Mutating a helical minibinder against a DUF1801 domain protein

The target was a DUF1801 domain-containing protein from the Bacteroidota/Chlorobiota group, with the sequence MNKFQKVDFKSIDDFLDYLPEEELNIVQRLRSLIIDTVPEIKERLAYNVPFYYRHYRLLYIWPSAIPWGGLKSGVSLGFCYGALIVDGGYLNKTDKKQTATKNFKNVKEIDVFLLRDLIYQSTEIDNALFKKKRNKTK

The starting design, an 82-residue minibinder, had the sequence QEEAEELFEEAMQMLREMMEQLAALSSEDSREILEVLDDMQEAVEAAKDDEEELEEFYEELEFFADIIEEMAASAAYRRAAQ

Co-folded model of the target and the binder:
Amino acid sequence: MNKFQKVDFKSIDDFLDYLPEEELNIVQRLRSLIIDTVPEIKERLAYNVPFYYRHYRLLYIWPSAIPWGGLKSGVSLGFCYGALIVDGGYLNKTDKKQTATKNFKNVKEIDVFLLRDLIYQSTEIDNALFKKKRNKTK
Amino acid sequence: QEEAEELFEEAMQMLREMMEQLAALSSEDSREILEVLDDMQEAVEAAKDDEEELEEFYEELEFFADIIEEMAASAAYRRAAQ
């Protein structure tokens, strides 16, 4: 349990059951893409939304139906170290310290090949950060 | 020990700046996040001599700073669209 999290949902299933159908469709497609791309990834709720972990926190999915995400509508895919991703201006990085996001209004906006490339970059960043920390502790 | 002190002071400064930004937003979401930041401030204070724990808190503070920035951008957009 994250010690700063006040969680209303007890599970990913509870979170999914809460969502309106159009947001659920986007969320499920993004979840499938993430899990298929990085099969070892761990999915956990934080701040009532799914976060995705390898060595560190990599990604999150924030539907507009869940507070704090800053969206009017749709679903945001967040890259926790998105500032380090080479994306050609695809992700929103404006005034962000570490994250970068993309908002999806419907499933047809999901570019599977582009997103998979960005997710692979996230895993490489995660590997590099982990290697750096291991060198400090050796 | 000096690294922990520097990180502690940076974390406390970031907390103060974020709390000011949230107060200016004056929304239900911003008030809820202020409560989270109050709790986080207490946790940071309790960890002031623990560099590893402070590094973890600092990462979380940067994440919240980005959330708050997104909220602020959304509020500005709504005003411009009126």

The site combined an aromatic patch on the target (Y47, F51, Y60, W62 and the loop residue W68) with a polar loop running from D95 to T99. The binder's second helix lay against target W68. Its third helix set F63, F64 and I67 among the aromatics, while binder D66 hydrogen bonded to the backbone of the polar loop. All structures and effects on binding described here were computed, and none was measured.

The first mutant, I to F at position 33, was predicted to impair binding. The new ring still lay against target W68, but binder D29 and E32 lost their hydrogen bonds to that residue and binder F64 lost touch with it. New contacts from binder M71 to target W68 and binder E59 to target K133 apparently did not compensate. The larger side chain may have disturbed how the tryptophan sat between the helices.

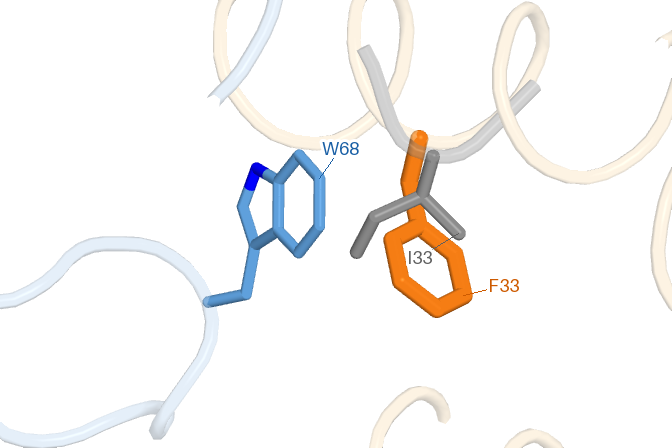
I to F at binder position 33 beside target W68, with the old side chain in gray, the new one in orange and target residues in blue. Each close-up shows one of several predicted models, with close polar atoms joined by dashes; only those that persist from model to model count as bonds in the text.

F to L at position 64 left predicted affinity about the same. The phenylalanine had touched target Y47 and W68, whereas leucine reached only Y47, so the ring's contact with W68 seemed dispensable. The starting design remained the running best.

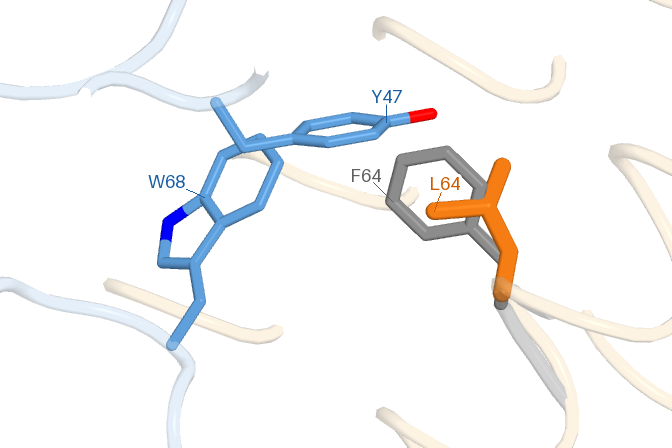
F to L at binder position 64, with target Y47 and W68.

Together, I to T at position 33, D to N at position 39 and F to W at position 63 were computed to be strongly unfavorable. Binder I33 had rested against target W68, D39 had grazed target F4, and F63 had sat among target Y47, F51, R57, Y60, W62 and T99. The mutant could not be placed reliably on the target. Added polarity at 33 or crowding at 63 were plausible causes, but the mutations could not be separated.

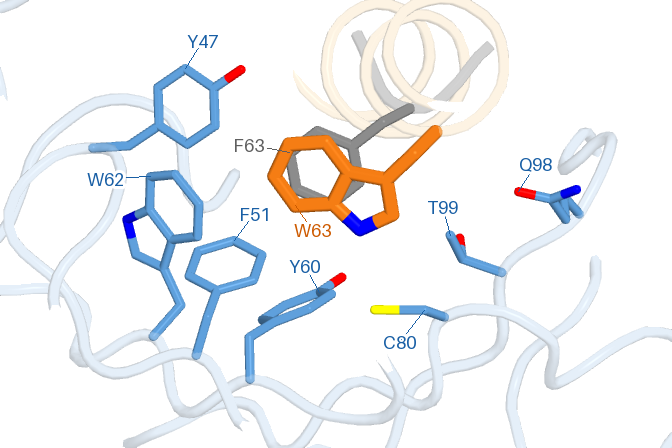
F to W at binder position 63, with target Y47, F51, Y60, W62, Q98 and T99.

With F to L at position 63, binding was predicted to be essentially unchanged. Of the phenylalanine's partners, leucine kept only target F51 and R57, and binder S74 lost its hydrogen bond to the backbone of target G70. The contacts did not explain why so much could be lost at no apparent cost. The mutation was not kept.

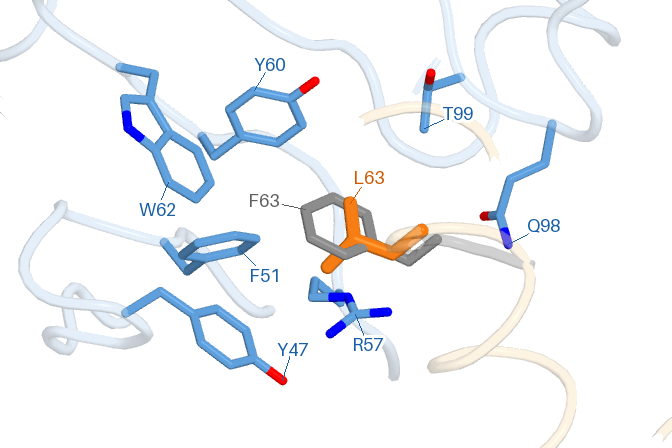
F to L at binder position 63, with target Y47, F51, R57, Y60, W62, Q98 and T99.

Predicted affinity fell sharply with I to P at position 67. The isoleucine had contacted target W62 and W68, and the mutant had no trustworthy binding pose. Proline lacks the backbone NH that a helix needs, so it probably distorted the third helix at the center of the interface.

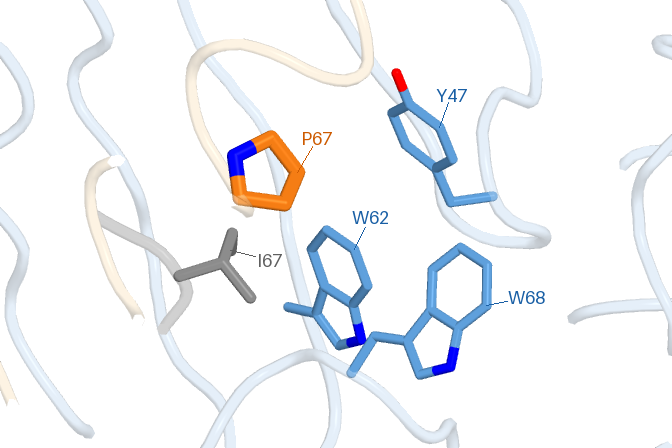
I to P at binder position 67, with target Y47, W62 and W68.

The mutant with F to R at position 64 was expected to be a much weaker binder. Arginine replaced the ring's contacts with target Y47 and W68 by a hydrogen bond to Y47, and the binder shifted. Binder D29 and E32 lost their hydrogen bonds to target W68, although binder M71 now met W68 and binder E59 paired with target K133. Since leucine had been tolerated, the likely problem was placing a long, charged side chain in a hydrophobic spot.

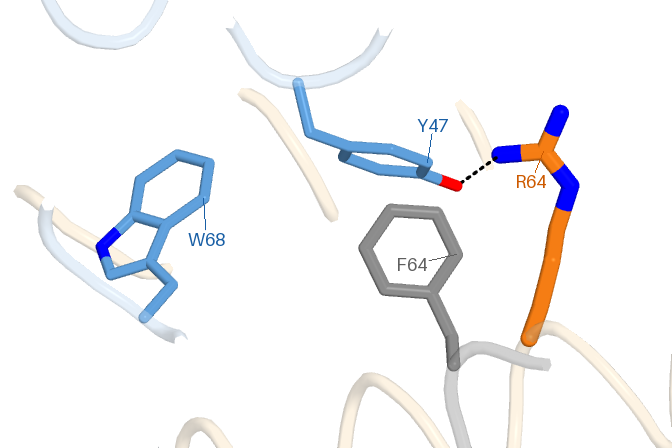
F to R at binder position 64, with target Y47 and W68.

M to V at position 40 was predicted to weaken binding. Neither side chain made lasting contact with the target, so the interface offered no explanation. Valine is shorter and less suited to helices, and may have supported the second helix less well.

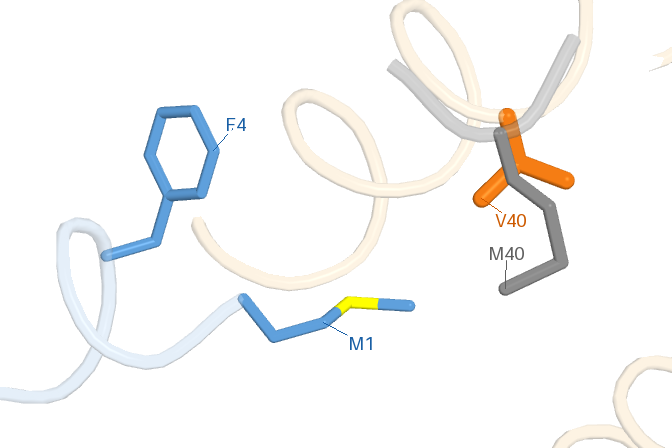
M to V at binder position 40, with target M1 and F4.

Combining E to W at position 35, E to Y at position 62 and E to Y at position 70 was predicted to impair binding severely. Binder E35 had no stable partner, but E62 had hydrogen bonded to target Q98 and E70 had formed a salt bridge with target K96. No dependable pose emerged. Trading acids for bulky rings beside a lysine-rich loop may have been costly, though no single mutation could be blamed.

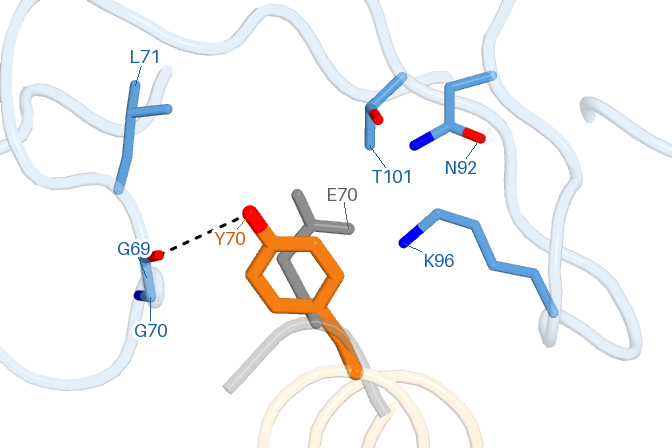
E to Y at binder position 70, with target G69, G70, L71, N92, K96 and T101.

The next mutant carried F to N at position 64, E to S at position 70 and Y to K at position 77, and its predicted affinity fell steeply. Binder N64 hydrogen bonded to target Y47 in place of the former hydrophobic contacts. Binder S70 gave up the salt bridge to target K96 and only brushed the loop around target G69, while binder K77 came marginally near target K72, a like charge. The hydrogen bonds to target W68 disappeared too. This resembled the arginine mutant at 64, but the loss belonged to the three mutations jointly.

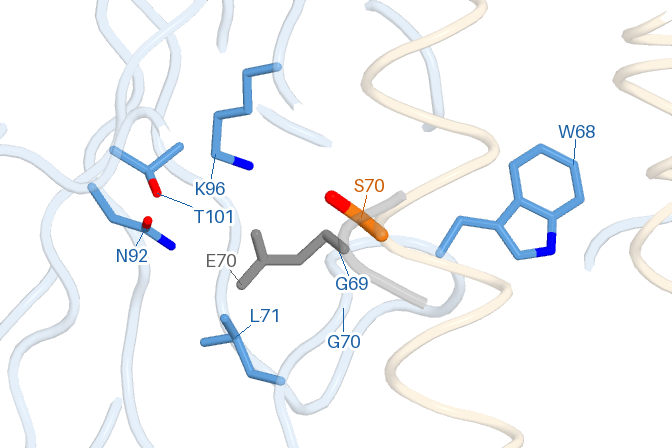
E to S at binder position 70, with target W68, G69, G70, L71, N92, K96 and T101.

F to V at position 64, E to R at position 69 and M to H at position 71 were together computed to be highly unfavorable. Binder E69 had sat near the like-charged target D95, so arginine might have suited it, and binder M71 had only skimmed target W68 and G70. Any local benefit was impossible to judge because the complex could not be modelled with confidence. Replacing binder F64 with a small, branched residue may have contributed.

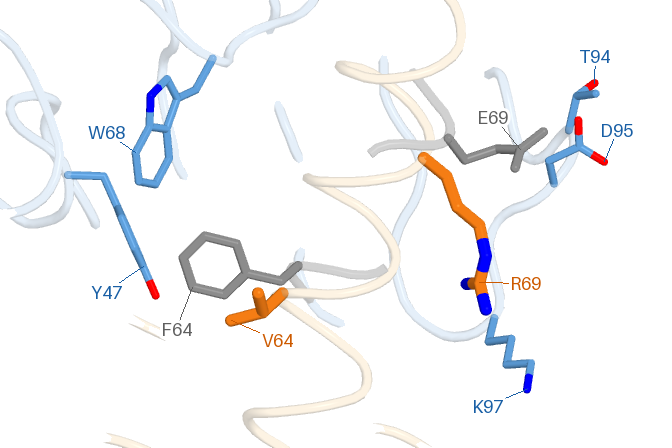
E to R at binder position 69 and F to V at 64, with target Y47, W68, T94, D95 and K97.

E to A at position 59 gave a mutant expected to be a weaker binder. The backbone hydrogen bond to target Q98 survived, but alanine could not reproduce the glutamate's hydrogen bond to target Y81, which probably accounted for the difference. The running best was still the starting design.

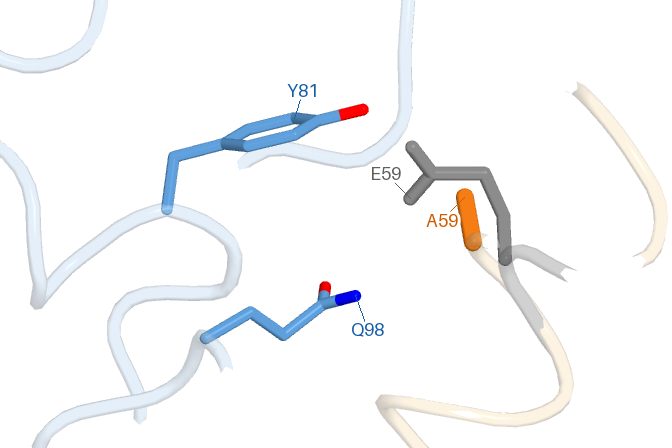
E to A at binder position 59, with target Y81 and Q98.

E to D at position 70 was predicted to improve binding. Aspartate preserved the salt bridge with target K96 without lying along the lysine as glutamate had. The shorter acid may have held the charge pair with less flexibility to give up, although the contacts alone did not show a gain. This mutant became the running best.

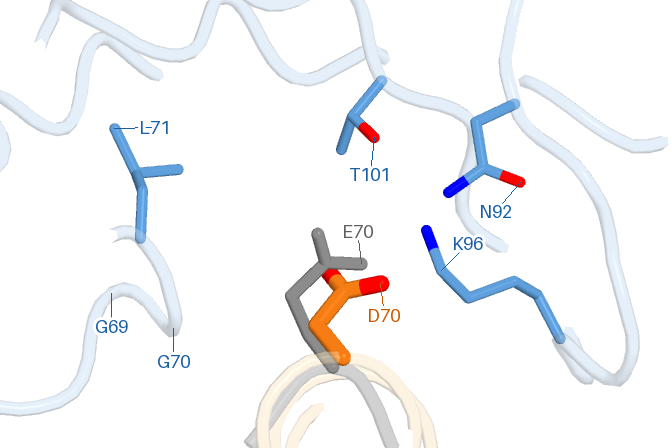
E to D at binder position 70, with target G69, G70, L71, N92, K96 and T101.

On that background, predicted affinity rose with I to L at position 67. Isoleucine had reached only target W62 in the running best, while leucine touched both W62 and W68. Leucine branches farther from the backbone and favors helices, which may have improved the fit. The mutation was carried forward.

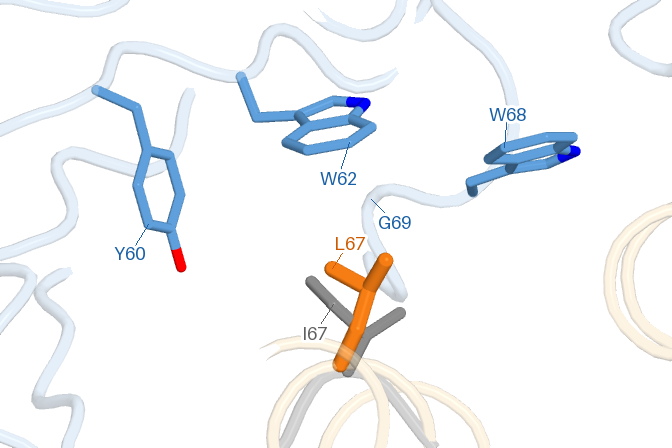
I to L at binder position 67, with target Y60, W62, W68 and G69.

M to L at position 14, V to Y at position 36 and S to Q at position 74 were jointly predicted to strengthen binding. Binder L14 stayed against target K97. Binder Y36 kept valine's contacts with target F4 and W68 and extended to target Y47, touching it and forming a hydrogen bond. Where serine had hardly reached the target, binder Q74 lay against target L71 and K72 and hydrogen bonded to the L71 backbone. Binder D39 lost a salt bridge to target K3, and binder L67 lost contact with target W68. The longer reach at 36 and 74 plausibly helped, though neither was tested alone. All three mutations entered the running best.

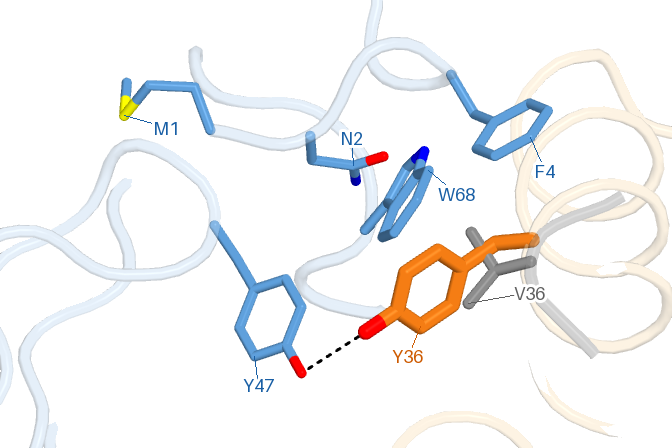
V to Y at binder position 36, with target M1, N2, F4, Y47 and W68.

D to Y at position 39 was computed to be roughly neutral and was not kept. Tyrosine met target F4 just as aspartate had, while binder E59 and Q74 lost hydrogen bonds involving target Q98 and L71, respectively. The ring found no additional partner.

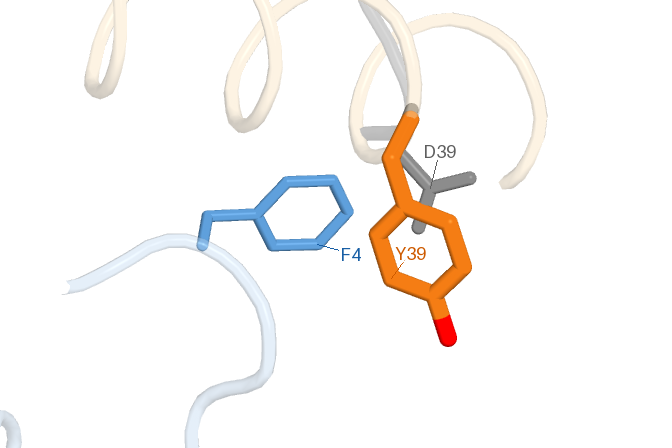
D to Y at binder position 39, with target F4.

F to L at position 64, now made in the updated running best, was expected to bind about equally well. Leucine again kept target Y47 and let go of target W68. Contacts from binder L14, E59 and D70 to target K97, Y81 and G70, respectively, also lapsed without evident penalty. Phenylalanine was retained.

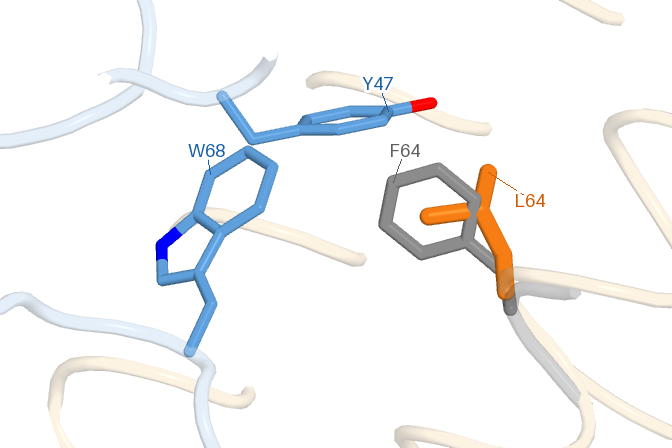
F to L at binder position 64, with target Y47 and W68.

Predicted affinity held steady with E to A at position 35. Both side chains touched target F4, suggesting that the contact did not need the acid. Binder Q74 lost its hydrogen bond to the backbone of target L71, and the running best did not change.

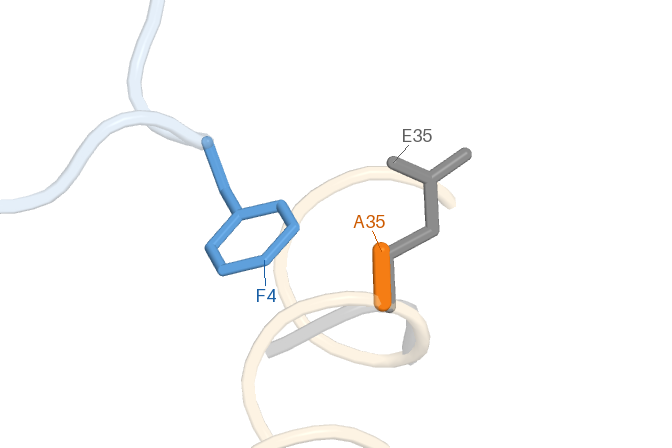
E to A at binder position 35, with target F4.

The best design overall therefore carried L14, Y36, L67, D70 and Q74. It had a confidently modelled interface and was expected to be a much stronger binder than the start. Its sequence was QEEAEELFEEAMQLLREMMEQLAALSSEDSREILEYLDDMQEAVEAAKDDEEELEEFYEELEFFADLIEDMAAQAAYRRAAQ

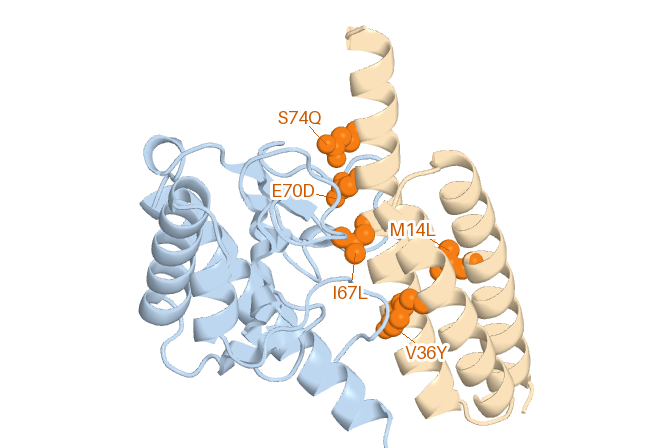
The final complex, with the target in pale blue, the binder in pale orange and side chains that differ from the start as orange spheres.

For this target, the predictions favored a hydrophobic face against the aromatic patch, with phenylalanine or leucine at binder positions 63 and 64, leucine at 67 and isoleucine at 33. Around it they favored glutamate at binder position 59 for target Y81 and a short acid at 70 for target K96. Binder D29 and E32 hydrogen bonded to target W68, and binder D66 to the polar loop, in both the starting and final designs, though none was mutated. Tyrosine at 36 and glutamine at 74 were favored as part of a group with leucine at 14, while positions 35 and 39 tolerated the single changes tried. The predictions argued against proline in the third helix, arginine and possibly other polar residues at 64, a bulky ring at 33 and valine at 40.